**Substitutions in a Helical Minibinder Against a RelE/ParE Family Toxin**

The target is a type II toxin-antitoxin system toxin of the RelE/ParE family, from a Chloroflexia bacterium. Both the structures and the binding effects described here were computed, and none was measured in a laboratory.

Target sequence: MQSNIRLIITPDAETDIRDILRYTQEQWGRPQRNAYFAVLKQAARRIQSFPEIGRERESGVREYALRHHVVLYRFEGDTVSILRVMHPRRLRD

Starting binder: DLRDFLEEIREHAEEYAETGDGEIEDLVDIIAFFAEVNKDDINYSLARLLRRLLEALEALAEEYEAEGDEERAEKAREFGEAVERALREVEAAQ

Computed backbone of the complex, before any changes:
Amino acid sequence: MQSNIRLIITPDAETDIRDILRYTQEQWGRPQRNAYFAVLKQAARRIQSFPEIGRERESGVREYALRHHVVLYRFEGDTVSILRVMHPRRLRD
Amino acid sequence: DLRDFLEEIREHAEEYAETGDGEIEDLVDIIAFFAEVNKDDINYSLARLLRRLLEALEALAEEYEAEGDEERAEKAREFGEAVERALREVEAAQ
């Protein structure tokens, strides 16, 4: 039986994702935009399935690393909240 | 029932994929993804995303109207009506 973990996105994370998709499409076109959106979707699904998969930064807040971005998320109760999707260099400990 | 409304939204969005409005396309893709992964549970992010899409479509309809493109303005309004129906369904389920 699948977990009933709720997945939500914050306004900041929505903006991050849209900026990434627009940049990718401008640089490499629509096929690459679609391919990278699939990578982001797979990351979100994996976090939903395994909410503790990311490295914990502070109570409840975790990082899931991709090749080109880090997904910052909160896991509390039965909810995963995607907080940011950022380039690794911009994320500071 | 929510699935039916979201499918209608996807059908409208296909008409915009070739017109190149990146905001509409991105919002529809994100909405579709969250609806898929949360299909047994309604959450406030879906309502917020639908409201963002509705606002974008209303702005787009106004832009087309100002340009004299009534056909595209009406299509944007029809799409907005489909989004409003989906939004009411999401809000009623809470």
């Amino acid at each position: 039986m699948q977990s009933n973990i709720r997945l939500i996105i914050t306004p900041d994370a929505e903006t991050d994702i849209r900026d990434i998709l627009r940049y990718t499409q401008e640089q490499w076109g629509r096929p690459q935009r679609n391919a990278y959106f699939a990578v982001l979707k797979q990351a979100a699904r994996r976090i939903q399935s395994f909410p503790e998969i990311g490295r914990e930064r502070e109570s409840g807040v975790r990082e899931y690393a991709l090749r080109h971005h880090v997904v910052l998320y909160r896991f509390e109760g039965d909810t995963v909240s995607i907080l940011r999707v950022m380039h690794p260099r911009r994320l500071r400990d | 029932d929510l699935r039916d409304f979201l499918e209608e939204i996807r059908e409208h969005a296909e008409e915009y994929a070739e017109t190149g409005d990146g905001e509409i396309e991105d919002l529809v893709d994100i909405i579709a993804f969250f609806a898929e992964v949360n299909k047994d549970d309604i959450n406030y992010s879906l309502a917020r995303l639908l409201r963002r899409l509705l606002e974008a479509l209303e702005a787009l309809a106004e832009e087309y109207e100002a340009e004299g493109d009534e056909e595209r303005a009406e299509k944007a309004r029809e799409f907005g009506e489909a989004v409003e129906r989906a939004l009411r369904e999401v809000e009623a389920a809470q």

The first mutant carried V37A, with the starting design as the incumbent. Val37 sat on the binder's second helix, where its side chain lay against the target's Leu7 and its backbone hydrogen-bonded to the target's Gln48. Predicted affinity increased, and the mutant became the new incumbent. Ala37 kept the backbone hydrogen bond and now rested against the target's Arg45, while the binder's Phe33 gained contact with Leu7. The salt bridge between the binder's Glu36 and Arg45 was lost. A likely reason for the gain is that the smaller side chain left room for the large aromatic ring of Phe33 at Leu7.

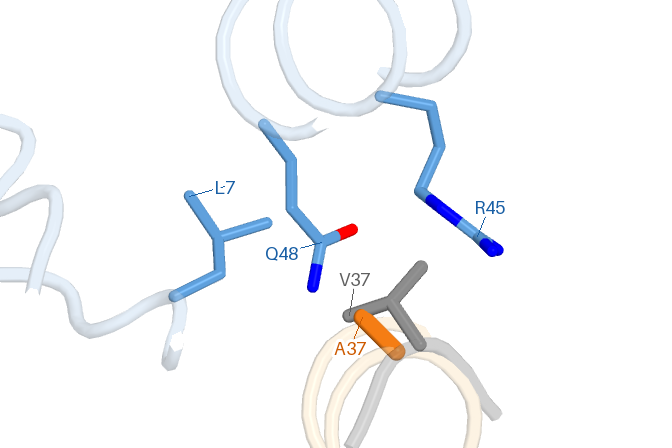
Close-up of V37A with the target's Leu7, Arg45 and Gln48; the old side chain is gray, the new one orange and the target's residues blue. Here and below, any dashes link polar atoms that lie close in one sampled model; only those that persist from model to model count as bonds in the text.

The second mutant tested E18D. Glu18 lay in the loop after the binder's first helix and had no steady contact with the target. The substitution kept the negative charge but shortened the side chain. Predicted affinity was essentially unchanged, so the incumbent stayed in place. Asp18 did form a salt bridge with the target's Arg30. That arginine was already paired with the binder's Glu25, which may be why a second acid added little.

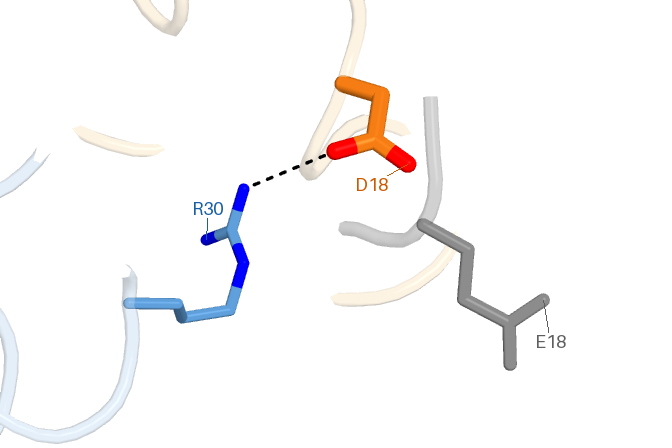
Close-up of E18D near the target's Arg30, with the old binder laid onto the new pose.

Two substitutions were then combined, F33L and R52N. Phe33, on the second helix, packed against the target's Leu7, Lys41, Ala44 and Arg45. Arg52, on the third helix, formed a salt bridge with the target's Glu14, although it also lay close to Arg18, which has the same charge. The double mutant showed a decrease in predicted affinity and was not carried forward. Leu33 touched Phe37, Lys41 and Arg45 but no longer Leu7 or Ala44, and Asn52 replaced the salt bridge with a hydrogen bond to Glu14. The neighboring Ile30 and Phe34 also lost contacts. The smaller residue at 33 and the lost charge at 52 could each have contributed, and this mutant could not separate them.

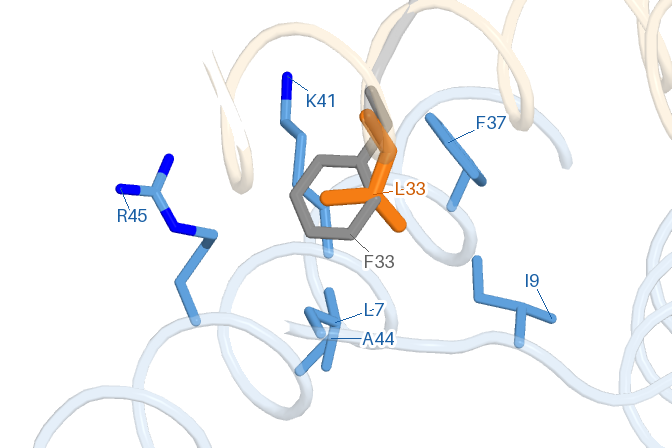
Close-up of F33L with the target's Leu7, Ile9, Phe37, Lys41, Ala44 and Arg45.

The next mutant paired G20D with G22V. Gly20 lay in the loop before the second helix and Gly22 at the start of that helix; neither had a steady contact with the target. No real change in predicted affinity followed, and the incumbent was kept. Asp20 still had no steady partner, and Val22 only grazed the target's Arg22 and Gln25. With so little new contact, a neutral result is unsurprising.

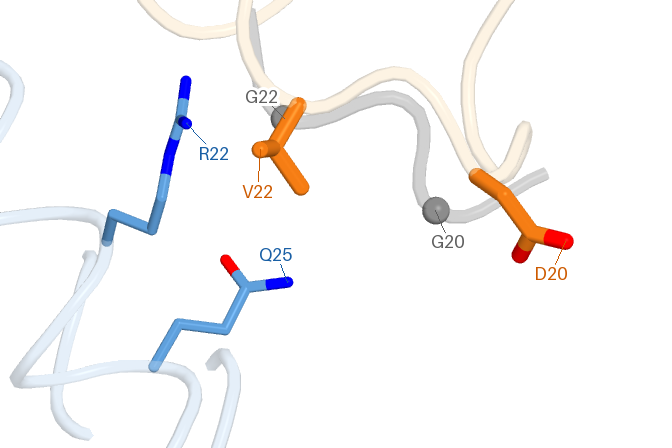
Close-up of G20D and G22V with the target's Arg22 and Gln25.

S45N came next. Ser45 faced the target from the third helix, touching Ile8 and hydrogen-bonding through its side chain to the backbone of Ile9. Asparagine is also polar, but larger. Predicted affinity stayed about the same, and so did the incumbent. Asn45 preserved the hydrogen bond and added contact with the side chain of Ile9, but the binder's Asn43 lost its contact with Ile8. The gain and the loss may roughly have cancelled.

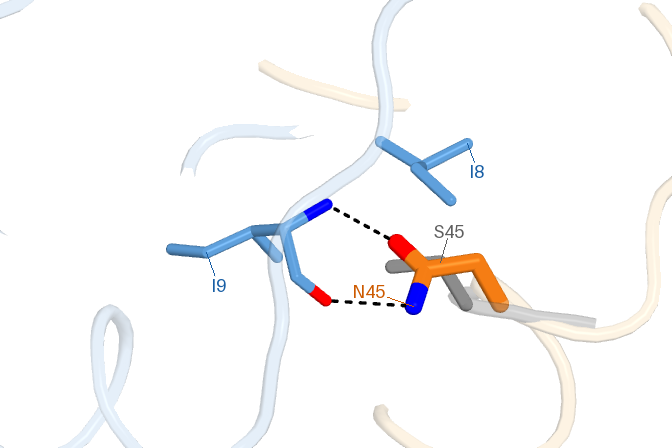
Close-up of S45N with the target's Ile8 and Ile9.

The mutant that followed returned to position 37 with A37E. In the incumbent, Ala37 lay against the target's Arg45 and its backbone hydrogen-bonded to Gln48. The substitution placed a long, negatively charged side chain beside a positively charged residue. Predicted affinity decreased, and the substitution was dropped. Glu37 did form a salt bridge with Arg45 and also touched Leu7, but the backbone hydrogen bond to Gln48 disappeared, as did the contact between the binder's Asn38 and Leu7. The new charge pair apparently did not repay the cost of fitting a larger, charged residue here.

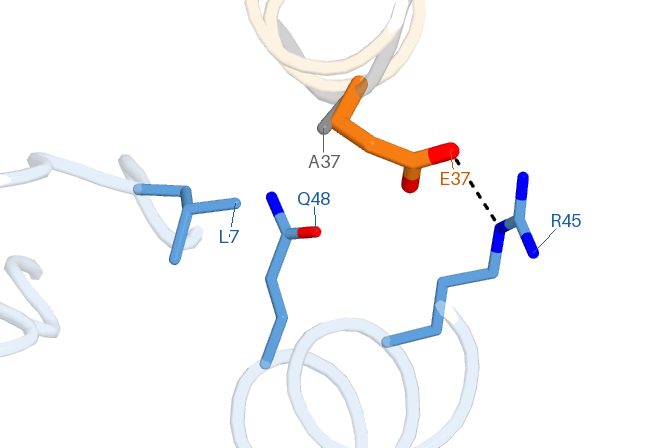
Close-up of A37E with the target's Leu7, Arg45 and Gln48.

D26E lengthened an acidic side chain on the second helix. Asp26 formed a salt bridge with the target's Arg33 and rested against Leu21. The longer acid brought a decrease in predicted affinity, leaving the incumbent unchanged. Glu26 paired with Arg18 and Arg22 instead of Arg33, and the binder's Ile30 lost its contact with Phe37. Charge alone therefore did not settle the matter; the extra length probably drew the acid away from its original partner.

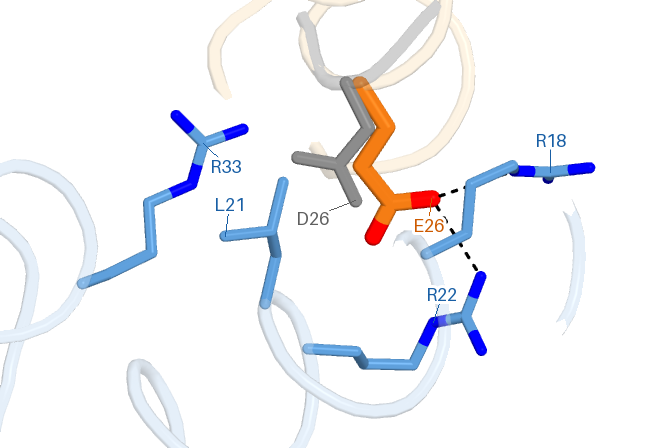
Close-up of D26E with the target's Arg18, Leu21, Arg22 and Arg33.

Position 37 was tested once more, with A37G. The substitution removed the small methyl side chain that touched Arg45, at a residue whose backbone also hydrogen-bonded to Gln48. Predicted affinity fell sharply, and Ala37 was retained. Gly37 made only slight contact with Gln48, without the hydrogen bond, and the binder's Asn43 and Ser45 both lost contact with Ile8. Glycine makes a helix more flexible, which may explain why losing so small a side chain had so large an effect.

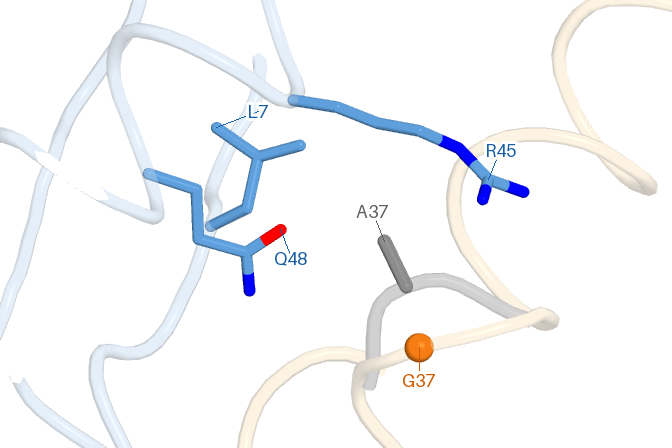
Close-up of A37G with the target's Leu7, Arg45 and Gln48.

The ninth mutant carried F33L by itself, without a change at Arg52. As before, the incumbent's Phe33 packed against the target's Leu7, Lys41, Ala44 and Arg45. Predicted affinity decreased, so Phe33 was kept. Leu33 reached Ile9, Phe37, Lys41 and Arg45 but lost Leu7 and Ala44. The binder's Ile30 lost contact with Phe37, and Phe34 lost contact with Leu7 and Ile9. The aromatic ring probably fills this site better than the smaller leucine. The result also shows that F33L was harmful in the prediction without R52N, although the separate effect of R52N remained unknown.

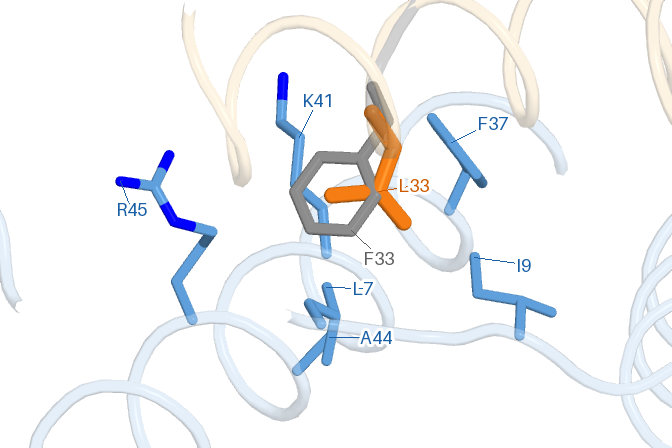
Close-up of F33L, made alone, with the target's Leu7, Ile9, Phe37, Lys41, Ala44 and Arg45.

The next mutant combined A17L, near the end of the first helix, with E25V, on the second. The backbone of Ala17 hydrogen-bonded to the target's Arg30. Glu25 formed a salt bridge with the same arginine and lay against Arg33. Predicted affinity increased, and both substitutions passed into the new incumbent. The contacts do not readily explain this. Leu17 made only light contact with Arg30, Val25 only light contact with Arg33, and the binder's Asn43 lost its contact with Ile8. Added nonpolar surface may have helped, but the two substitutions were never separated, so neither can be given the credit.

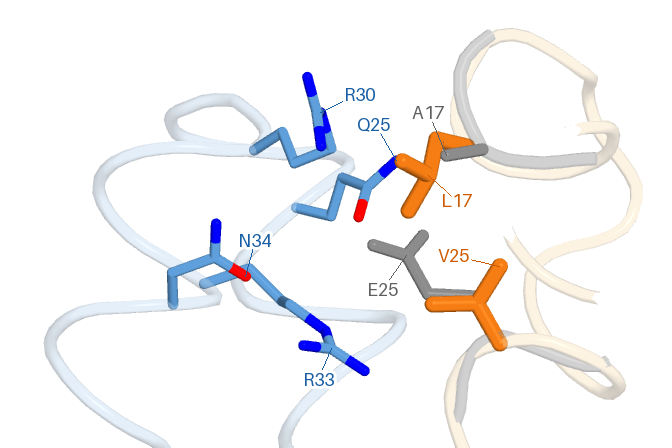
Close-up of A17L and E25V with the target's Gln25, Arg30, Arg33 and Asn34.

E23D was then made on this new incumbent. Glu23, near the start of the second helix, formed a salt bridge with the target's Arg18. Aspartate has the same charge on a shorter side chain. The mutant showed a decrease in predicted affinity and was set aside. Asp23 still paired with Arg18 and even added Arg22, so the contacts do not account for the loss. They show only that more salt bridges need not mean a better prediction.

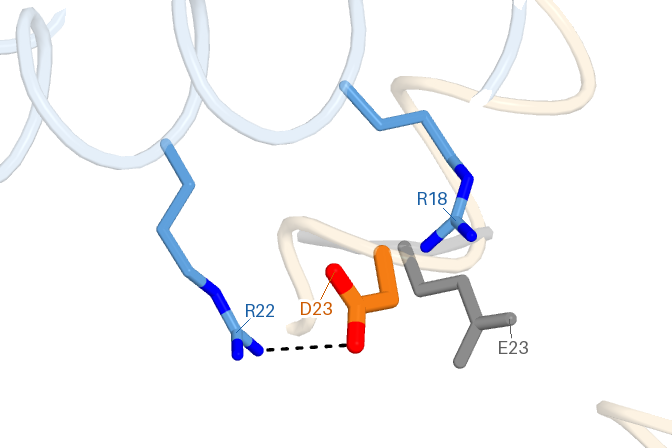
Close-up of E23D with the target's Arg18 and Arg22.

Another double mutant joined E18K to F34Y. In this incumbent, Glu18 formed a salt bridge with the target's Arg30. Phe34, on the second helix, packed against Leu7, Ile8 and Ile9. Predicted affinity decreased greatly, and neither substitution was adopted. Tyr34 kept all three contacts and added a hydrogen bond to the backbone of Leu7, whereas Lys18 had no steady contact with the target. Replacing an acid with a base near Arg30 is a plausible cause, but a cost from the tyrosine's added hydroxyl cannot be excluded.

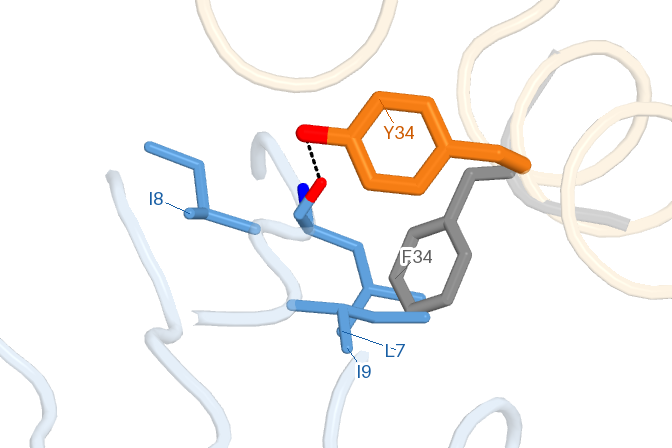
Close-up of F34Y with the target's Leu7, Ile8 and Ile9.

S45N was tried again, now on the incumbent carrying Leu17 and Val25. Ser45 still touched the target's Ile8 and hydrogen-bonded to the backbone of Ile9. This time predicted affinity increased, and the mutant became the incumbent. Asn45 again kept the hydrogen bond and added contact with the side chain of Ile9, while the binder's Leu17 now packed against Arg30. In the earlier test the same substitution had cost Asn43 its contact with Ile8. That contact was already absent here, which may be why the benefit showed.

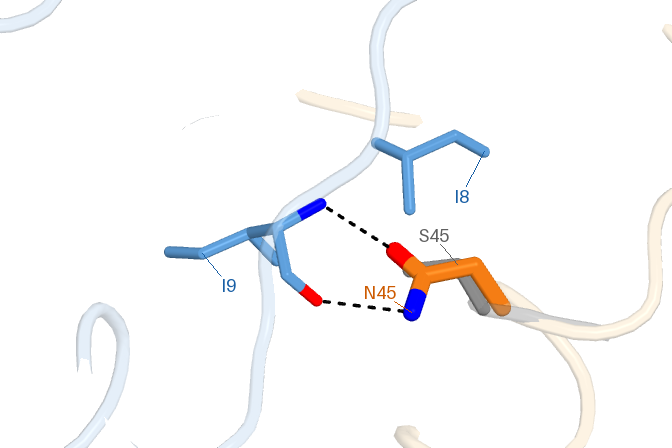
Close-up of S45N on the later incumbent, with the target's Ile8 and Ile9.

The next mutant carried I30E and Y44H. Ile30, on the second helix, packed against the target's Ile17 and Phe37. Tyr44, at the start of the third, only brushed Ile8. There was a large decrease in predicted affinity, and the incumbent was retained. The binder shifted in its modelled position. Glu30 formed a salt bridge with Arg33 and touched Leu21 and Phe37 but lost Ile17, while His44 had no steady contact. The binder's Asp26 turned to Arg30, and Leu17 lost its packing there. Placing a charge at a nonpolar contact is the likelier cause, though the pair was not separated.

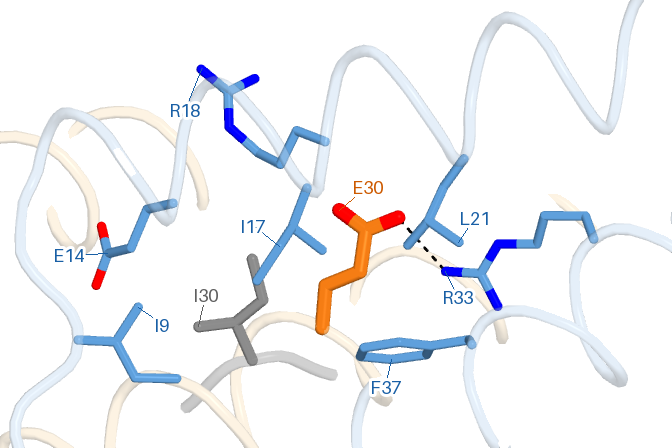
Close-up of I30E with the target's Ile9, Glu14, Ile17, Arg18, Leu21, Arg33 and Phe37.

D26V removed the charge from position 26. In this incumbent, Asp26 formed salt bridges with the target's Arg22 and Arg33 and also lay against Arg18 and Leu21. The result was a large decrease in predicted affinity, and Asp26 remained. Val26 still touched Arg18, Leu21 and Arg33, but both salt bridges were gone. Among so many arginines, the loss of negative charge is the probable reason.

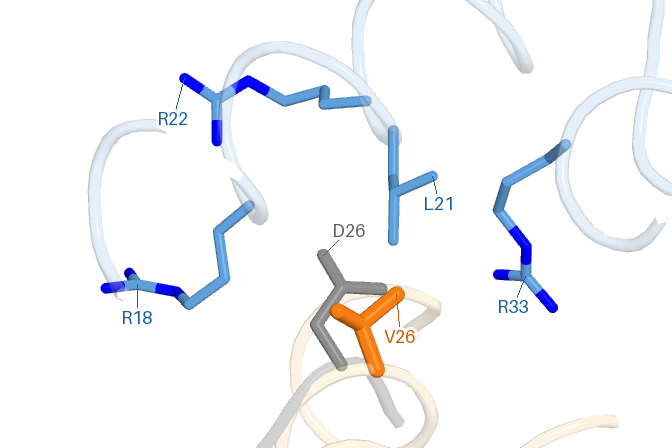
Close-up of D26V with the target's Arg18, Leu21, Arg22 and Arg33.

E18D was also repeated on the current incumbent. Glu18 now held a salt bridge with the target's Arg30, and Glu25, which had once shared that arginine, had been replaced by valine. Predicted affinity dropped by a large margin, and the substitution was rejected. Asp18 had no steady contact with the target. In this setting the shorter acid apparently could not maintain the pairing, and no acid at position 25 remained to compensate.

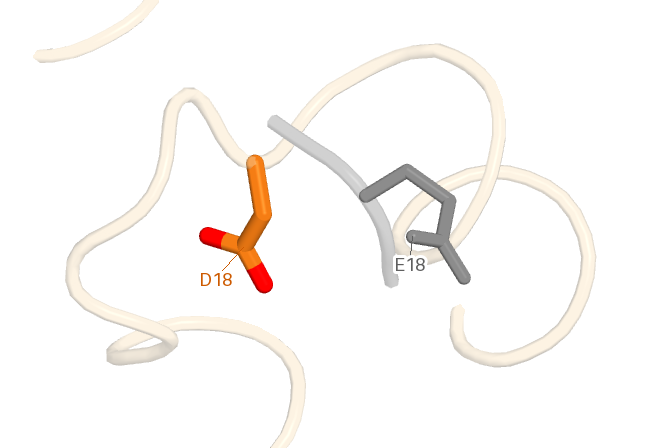
Close-up of E18D on the later incumbent, with the old binder laid onto the new pose.

A further double mutant combined V25T with D41V. Val25 touched the target's Arg33 only lightly, whereas Asp41, in the loop between the second and third helices, formed a salt bridge with Arg6. Predicted affinity was much decreased, and the incumbent stood. Thr25 made the same light contact as valine, Val41 only skimmed Arg6, and the binder's Leu17 lost its packing against Arg30. The lost charge at position 41 is the more visible change, but the share due to V25T is unknown.

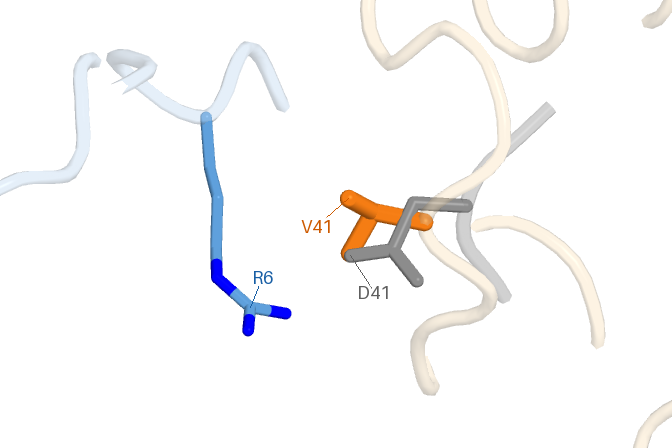
Close-up of D41V with the target's Arg6.

The last mutant tested G22V alone. The binder's Gly22, at the start of the second helix, made only slight contact with the target's Arg22. Predicted affinity decreased, and glycine was kept. Val22 packed against Arg22, but the binder's Asp26 lost its salt bridge with that arginine and Leu17 lost its contact with Arg30. The bulkier side chain may have gained its own contact at the expense of better ones nearby.

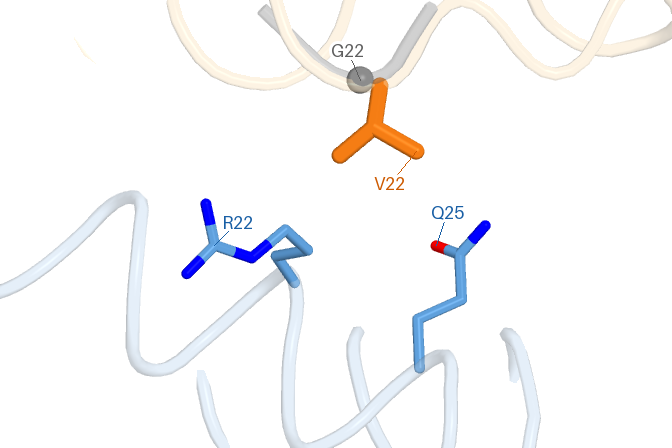
Close-up of G22V, made alone, with the target's Arg22 and Gln25.

The best design overall was therefore the mutant that added S45N to V37A, A17L and E25V. Its predicted affinity was far higher than that of the starting design.

Final binder: DLRDFLEEIREHAEEYLETGDGEIVDLVDIIAFFAEANKDDINYNLARLLRRLLEALEALAEEYEAEGDEERAEKAREFGEAVERALREVEAAQ

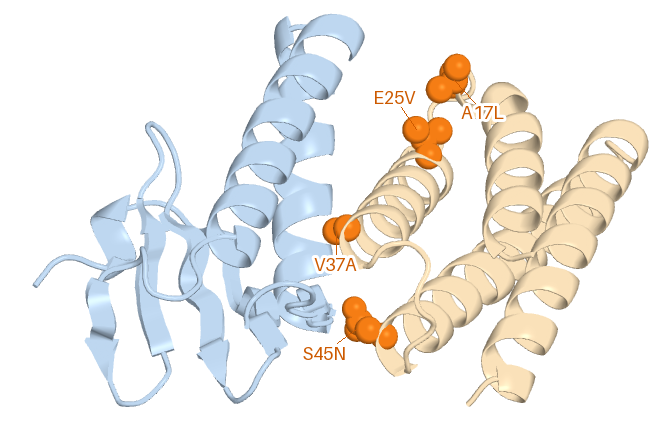
The whole final complex, with the target pale blue, the binder pale orange and the side chains that differ from the start shown as orange spheres.

This target presented a nonpolar strip bordered by many arginines, and the predictions favored a binder that matched both features. Along the second helix, position 33 favored phenylalanine over leucine, and position 30 appeared to need a nonpolar residue, though I30E was tested only alongside Y44H. Phe34 packed against the target's Leu7, Ile8 and Ile9; whether tyrosine would serve there remained unresolved. Position 37 favored alanine: valine and glutamate ranked lower, and glycine lower still.

Around the arginines, acids were favored, but their length mattered. Position 26 favored aspartate over both glutamate and valine, and position 23 favored glutamate over aspartate. Position 18 favored glutamate once position 25 no longer carried an acid; before that, aspartate did equally well. Asp41, facing Arg6, also appeared worth keeping, with the doubt that its only replacement came with V25T. Leucine at 17 and valine at 25 were favored as a pair. On the third helix, asparagine at 45 helped only once that pair was in place.

The predictions advised against removing acids that face arginines, placing a charge in the nonpolar strip, or adding bulk at position 22. They also warned against judging a substitution by its new contacts alone, since several mutants gained a salt bridge and still ranked lower.